# Editing a minibinder against Cytolysin Src-1-like

The target was Cytolysin Src-1-like from the fish group Percomorphaceae, and the sequence used may represent just one domain. The site combined a helical stretch near the N-terminus with loops bearing polar, charged and aromatic side chains.

Target sequence: MPAEFLPREPSATSTITGIMGNLLPTHRQCAVQINNNCTSYVLRNPRVYTDSGHCNEALTPTIGPSSDGHGLFMKTPYTARGAVGVFTYDLYNETTKRDDNKVAVMFSNPYDLNIYSNCFAVGIIDGNQPCDQSLYETMCYHTLEWFVRAQAGSYLTYSKGDVTISATMTDAYQVDLTVTVSSTVC

Starting binder, with 68 residues and three helices: QIYISEEEVQLIIQLAEYAAETGDAKLLKDLYNYYMKKAKSDDDKLLVKDIFAEVIEEFLEKEKKKSQ

Computed backbone of the complex, before any changes:
């Protein structure tokens, strides 16, 4: 059968592919895995600020000791903006029954990787610090002693007190962000 | 700076979806070139590109499923 008679796919596909040569892939995501390797801390009460994109799959509400959590952030369609933001988890100490500190994680998966780079940051903040635009801007654009930042492909580690945060981010349009929280129990 | 209004974004999406759904690849290409030429800033151009990329990717995915 002639392609023009039943399927128009080859002709339409060829013309469409010509247009695609000037376009970027549209799928942007940051898939989060959080490993709680602590014995005495619970990660709880996740809070999120997105500067662009949205939280497509909510962060696991409570990540107990020796347990894992996840979340998914995605580009919002038709915005030409990537998946960019910050999230926090309260560090609940089961021994002291206190949550004086939070883990903070910044992620930036921009729309145009020809212009910008994927980056991420991890740190520990006071339990009274909100997860908001100011936190995101600080972790994205400033250098302070309570967090570390790098381009994707790097290994980050940050320690405060008995807690260590380590993290990696793959360097792609669809990134995997793995965050591990550990503690020294002695 | 984005100068394209949210209303115009919805119009562009509807027109591009119409062209893709009817299989009118020439119309789709002509719409793309028109809005790229009309764009007033680099940010507008990037937005036009994303709108058309999203519509086109959806169209191609539908065509791929038909052939499976």
């Amino acid at each position: 059968m002639p392609a023009e008679f039943l399927p128009r796919e080859p002709s339409a596909t060829s013309t469409i592919t010509g247009i695609m040569g000037n376009l970027l892939p549209t799928h942007r995501q940051c898939a989060v895995q959080i490993n709680n390797n602590c014995t005495s801390y619970v990660l709880r009460n996740p809070r999120v600020y997105t500067d662009s994109g949205h939280c497509n799959e909510a962060l696991t509400p409570t990540i107990g000791p020796s347990s894992d959590g996840h979340g998914l952030f995605m580009k919002t369609p038709y915005t030409a903006r990537g998946a960019v933001g910050v999230f926090t988890y309260d560090l609940y100490n089961e021994t002291t029954k206190r949550d004086d500190n939070k883990v903070a994680v910044m992620f930036s998966n921009p729309y145009d990787l020809n212009i910008y780079s994927n980056c991420f940051a991890v740190g520990i903040i006071d339990g009274n610090q909100p997860c908001d635009q100011s936190l995101y801007e600080t972790m994205c654009y400033h250098t302070l002693e309570w967090f570390v930042r790098a381009q994707a492909g790097s290994y980050l580690t940050y320690s405060k007190g008995d807690v260590t945060i380590s993290a990696t981010m793959t360097d792609a349009y669809q990134v995997d962000l793995t965050v591990t929280v550990s503690s020294t129990v002695c | 700076q984005i100068y394209i209004s949210e209303e115009e974004v919805q119009l562009i999406i509807q027109l591009a979806e119409y062209a893709a759904e009817t299989g009118d690849a020439k119309l789709l290409k002509d719409l793309y070139n028109y809005y790229m030429k009309k764009a007033k800033s680099d940010d507008d151009k990037l937005l036009v590109k994303d709108i058309f990329a999203e519509v086109i990717e959806e169209f191609l995915e539908k065509e791929k499923k038909k052939s499976q």

All structures and binding outcomes here came from evaluating computer-built interfaces, not from measurements. Each round edited the parent sequence, meaning the best binder up to that point.

## Round 1: I2L+E17K

Binder Ile2, in the opening loop, had no consistent target contact, and Glu17 on helix 1 only grazed target Tyr78. I2L+E17K was predicted to improve binding and was carried forward.

Leu2 and Lys17 were just as peripheral, while binder Asp50 lost a hydrogen bond to the backbone of target Tyr78. The contacts did not explain the gain.

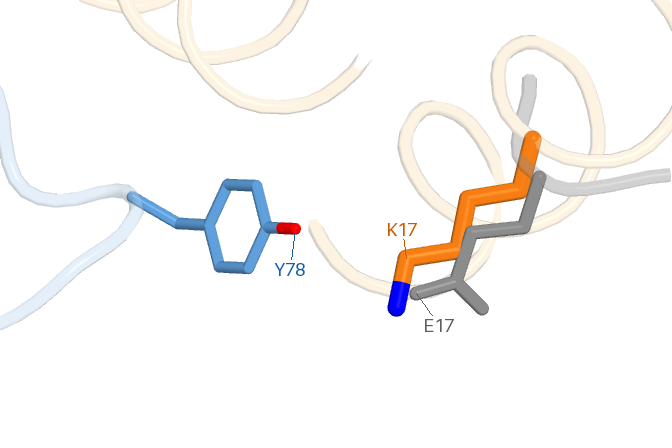
E17K beside target Tyr78, with the old side chain gray, the new one orange and the target blue. Dashes in these pictures mark polar contacts in a single prediction; the text follows the consensus of the predictions, so the two can differ.

## Round 2: G23K+L46G

Binder loop residue Gly23 brushed target Ala12, and Leu46 on helix 3 rested against target Ala80 and Tyr111. G23K+L46G yielded a much looser predicted binder and was dropped.

The variant could not be placed reliably on the target. Glycine removes side-chain packing and tends to destabilize helices, which may have mattered in this background, but neither edit was tested alone.

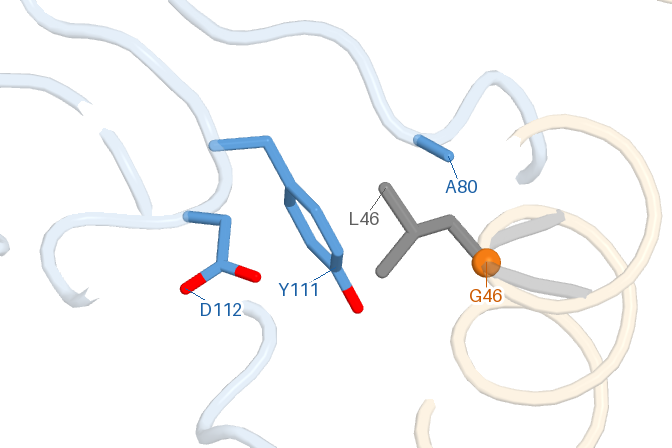
L46G laid onto the earlier pose, near target Ala80, Tyr111 and Asp112.

## Round 3: D50Q+E54W

On binder helix 3, Asp50 and Glu54 both formed salt bridges with target Lys75 and hydrogen bonds to the nearby loop backbone. Predicted affinity after D50Q+E54W stood far below that of the parent sequence, which was retained.

No dependable pose emerged. Both negative charges facing the lysine were gone, and tryptophan may also have been too bulky for this polar spot.

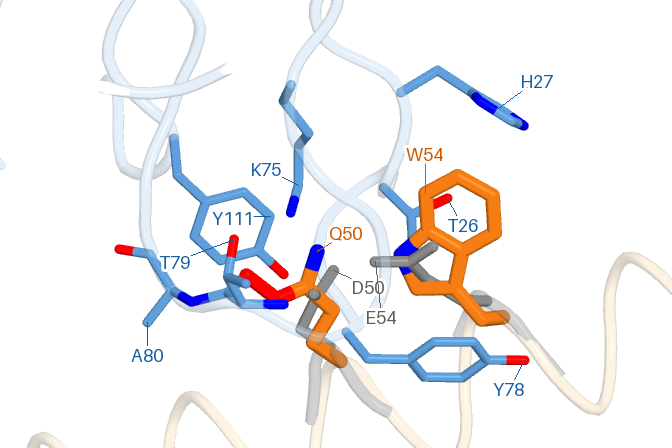
D50Q+E54W among target residues including Lys75, Tyr78, Thr79 and Ala80.

## Round 4: G23K+D43L+L46G

Binder Asp43 on helix 3 had no regular partner, while Gly23 skimmed target Ala12 and Leu46 met target Ala80 and Tyr111. The three edits greatly weakened predicted binding and were discarded.

Lys23 lay against target Ala12, Leu43 covered target Tyr111 and Asp112, and Gly46 made little contact. Binder Asp50 lost its bonds to the backbone of target Thr79 and Ala80. Compared with round 2, adding D43L restored a defined pose, perhaps through the new packing, without rescuing the design.

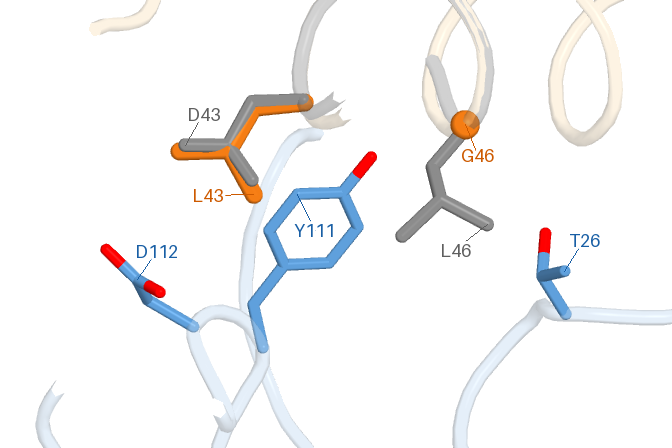
D43L+L46G near target Thr26, Tyr111 and Asp112, with the old binder laid onto the new pose.

## Round 5: I13V+G23K+D43L

Binder Ile13 on helix 1 leaned on target Tyr78, whereas Gly23 and Asp43 offered little or no contact. I13V+G23K+D43L yielded a tighter predicted binder, which became the parent sequence.

Val13 still met target Tyr78, Lys23 only skimmed the target helix, and Leu43 again covered target Tyr111 and Asp112. The retained binder Leu46 reached target Thr26 and Tyr173. Broader packing plausibly outweighed the loss of binder Asp50's salt bridge, though no single edit could be credited.

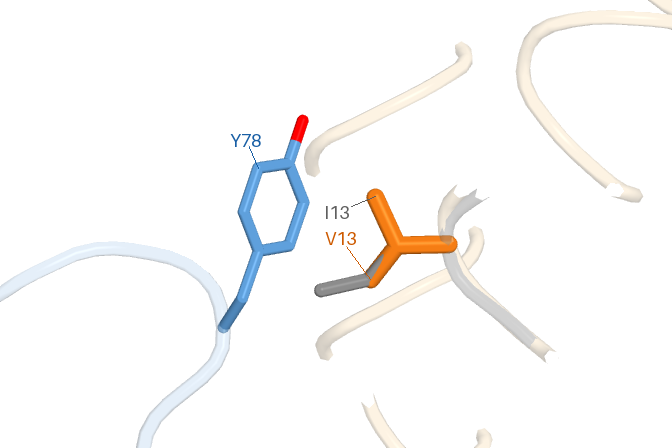
I13V beside target Tyr78, with the old binder laid onto the new pose.

## Round 6: A25I+L46T+V55I

Binder Ala25 on helix 2 touched target Thr15. On helix 3, Leu46 contacted target Thr26, Tyr111 and Tyr173, and Val55 met target Tyr78. Computed affinity after these edits fell below that of the parent sequence, so they were not kept.

Both isoleucines preserved the existing contacts, but Thr46 held only target Tyr111. Threonine's polar, beta-branched side chain may have suited this helical position poorly, although the added bulk elsewhere could also have contributed.

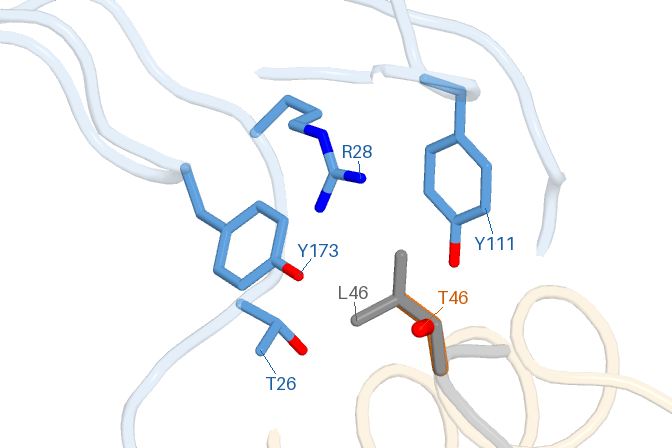
L46T near target Thr26, Arg28, Tyr111 and Tyr173.

## Round 7: K23F+L46G

Binder Lys23 lightly brushed target Ala12, Thr13 and Ile16, while Leu46 sat against target Thr26, Tyr111 and Tyr173. K23F+L46G improved modelled binding, and both edits were carried forward.

Phe23 settled on target Ala12, and Gly46 made only glancing contact. Binder Leu43 gained a backbone hydrogen bond to target Tyr111, while binder Asp50 lost its bond to that tyrosine and regained the salt bridge with target Lys75. Glycine may have let helix 3 reseat. Given rounds 2 and 4, any such benefit apparently depended on the surrounding sequence.

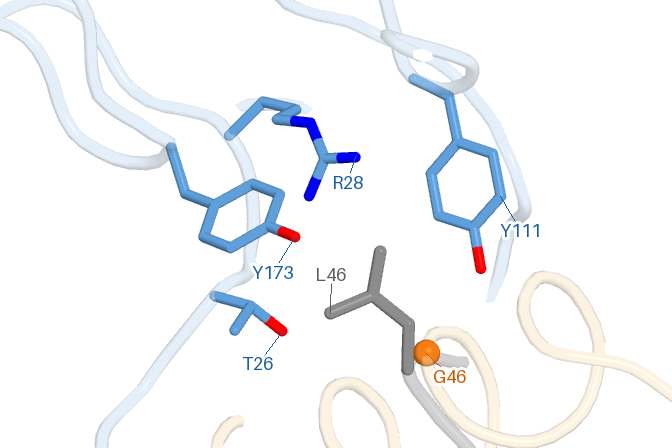
L46G near target Thr26, Arg28, Tyr111 and Tyr173.

## Round 8: K17R+Y32F

Binder Lys17 now lay along target Tyr78, and Tyr32 on helix 2 contacted target Leu23. K17R+Y32F gave a far looser predicted binder, leaving the parent sequence unchanged.

Arg17 scarcely reached target Tyr78. Phe32 added contact with target Met20, which binder Glu57 lost. These shifts may have hurt, but hardly explained so large a drop.

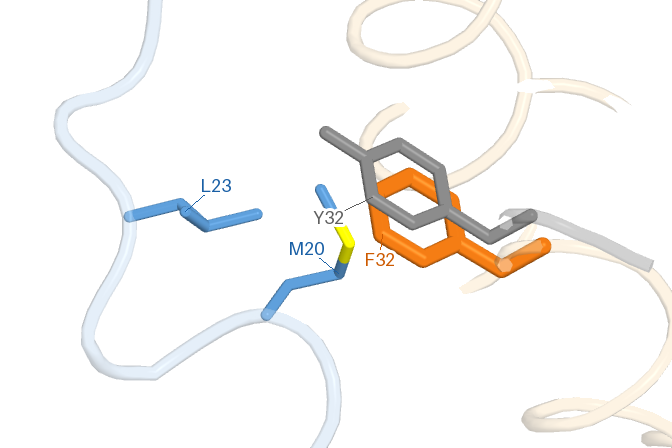
Y32F beside target Met20 and Leu23.

## Round 9: E54S+F59L

Binder Glu54 paired with target Lys75, bonded to the backbone of target Tyr78 and touched target His27 and Pro77. Phe59, farther along helix 3, met target Ile16. Expected affinity after E54S+F59L stood far below that of the parent sequence, and the pair was dropped.

There was no trustworthy pose to inspect. Serine was probably unable to replace glutamate's reach and charge, though losing the aromatic ring may also have mattered.

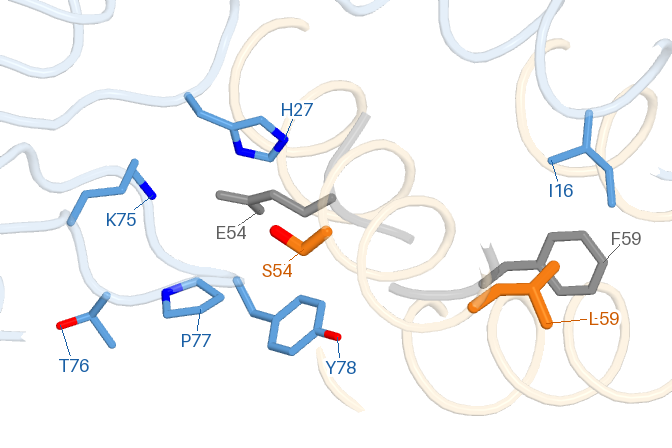
E54S+F59L with target residues including Ile16, His27, Lys75 and Tyr78.

## Round 10: L2A+I56D

Binder Leu2 by now touched target Ala80, and Ile56 on helix 3 nestled among target Ile16, Ile19 and Met20. L2A+I56D sharply weakened predicted binding and was set aside.

Ala2 made only faint contact, Asp56 lost target Ile19, and binder Asp50's salt bridge disappeared. Pressing a carboxylate against a hydrophobic patch was the likeliest cost, since it sheds water without gaining a charged partner.

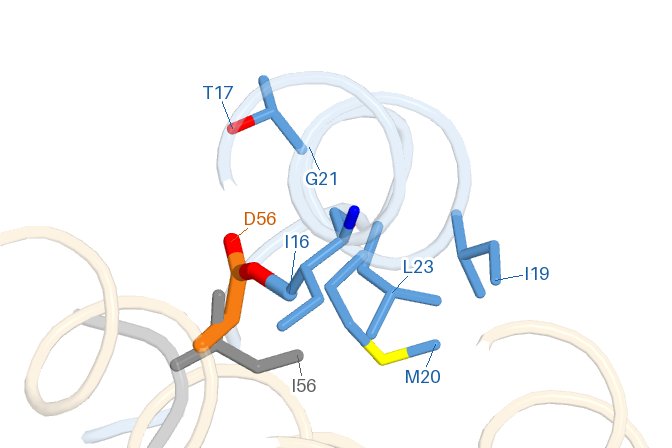
I56D facing target residues including Ile16, Ile19 and Met20.

## Round 11: L43M+L47N+I51Y

Along binder helix 3, Leu43 contacted target Tyr111 and Asp112, Leu47 met target Thr79, and Ile51 met target Tyr78. These edits produced a much looser binder in the prediction and were not kept.

The binding pose was unresolved. A polar asparagine and a bulky tyrosine may have disrupted this aliphatic strip, but their effects could not be separated from methionine's.

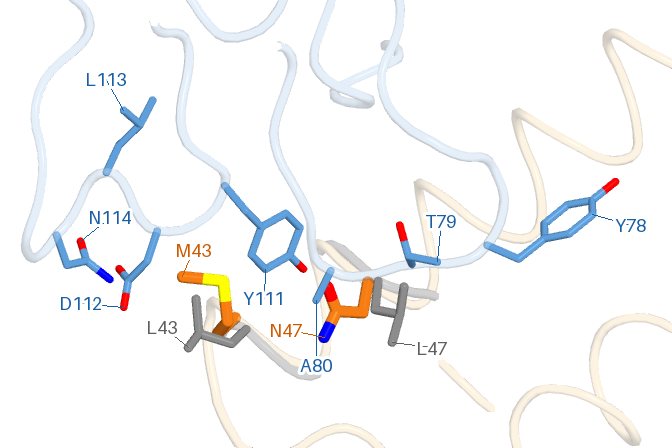
L43M+L47N laid onto the earlier pose, near target Thr79, Tyr111 and Asp112.

## Round 12: Y32M+D50P

Binder Tyr32 rested on target Leu23. Binder Asp50 paired with target Lys75 and hydrogen-bonded to the target's Thr26 and His27 backbone. Modelled affinity after Y32M+D50P lay far below that of the parent sequence, which stayed in place.

No reliable complex emerged. Proline removed the carboxylate and probably distorted helix 3, leaving the effect of Met32 unclear.

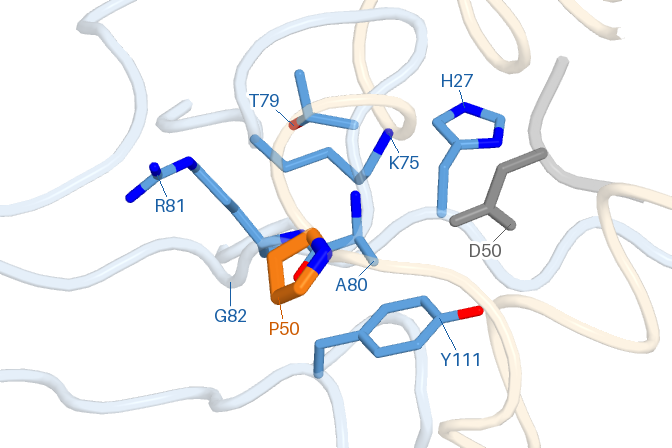
D50P laid onto the earlier pose, near target His27, Lys75 and Tyr111.

## Round 13: K17R+V55T

Binder Lys17 and Val55 both lay against target Tyr78. K17R+V55T was predicted to weaken binding and was discarded.

Thr55 hydrogen-bonded to that tyrosine, while Arg17 again only grazed it. The new bond apparently did not repay the lost packing.

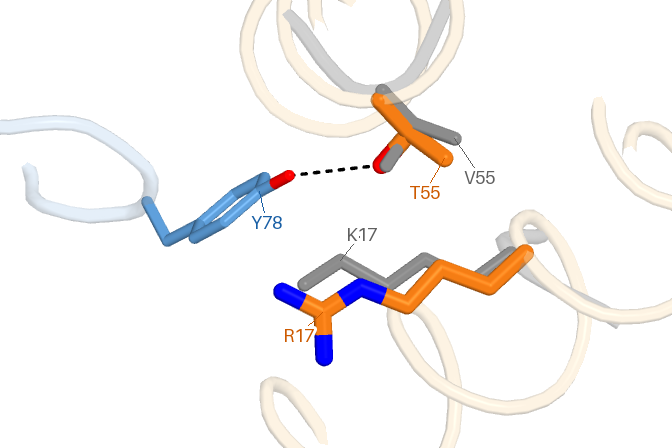
K17R+V55T around target Tyr78.

## Round 14: F52I+K66N

On binder helix 3, Phe52 barely reached target Leu23, and Lys66 had no persistent target contact. F52I+K66N yielded a looser predicted binder and was not adopted.

Ile52 actually made fuller contact with target Leu23, and Asn66 remained uninvolved. The interface contacts did not account for the decline.

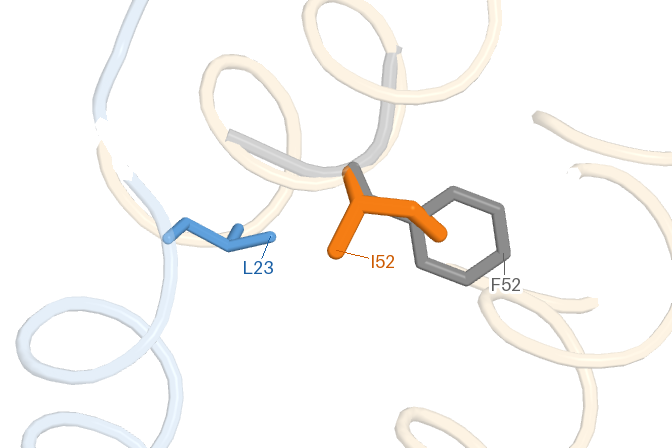
F52I beside target Leu23.

## Round 15: L28H+E54A

Binder Leu28 on helix 2 touched target Ile19, while Glu54 engaged target His27, Lys75, Pro77 and Tyr78. Predicted affinity after L28H+E54A stood far below that of the parent sequence, so neither edit was kept.

As with the other variants replacing binder Glu54, the pose was uncertain. That pattern implicated the lost glutamate, although histidine may also have suited its hydrophobic neighbor poorly.

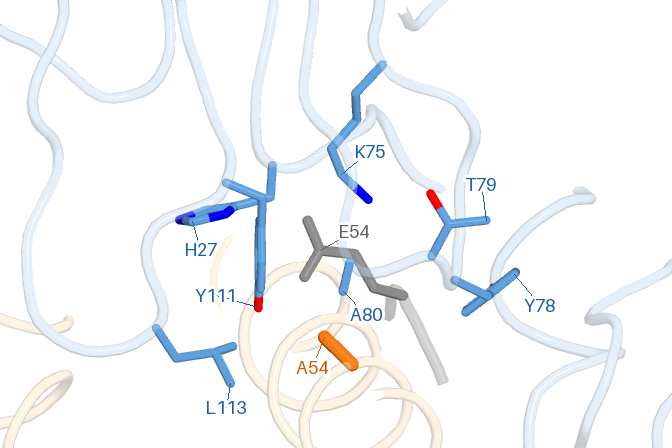
E54A near target residues including His27, Lys75 and Tyr78.

## The resulting design: I2L+I13V+E17K+G23F+D43L+L46G

The best design came from round 7. It was predicted to bind far better than the starting binder, with a confidently modelled interface.

Final sequence: QLYISEEEVQLIVQLAKYAAETFDAKLLKDLYNYYMKKAKSDLDKGLVKDIFAEVIEEFLEKEKKKSQ

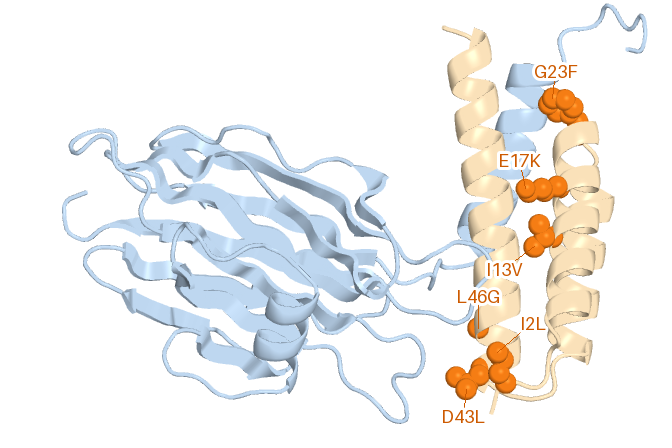
The whole final complex, with the target pale blue, the binder pale orange and side chains changed from the start as orange spheres.

## What this target wants from a binder

The predictions favored an interface carried mainly by binder helix 3, with acidic Asp50 and Glu54 facing target Lys75 and the neighboring loop backbone. Hydrophobic binder residues flanked that pair: Ile56, Phe59 and Leu28 covered the target helix around Ile16, Ile19 and Met20, while Leu43 and Leu47 met target Tyr111 and Thr79. Target Tyr78 was surrounded by binder Val13, Ile51, Val55 and the long side chain of Lys17.

Glycine at binder position 46 was favored only in the design that also carried Val13, Phe23 and Leu43. The predictions disfavored variants that replaced either central acid, put charge at position 56, added polarity at 28, 47 or 55, placed arginine at 17, or introduced proline into helix 3. Because the edits came in groups, each of these single-position preferences remained an inference.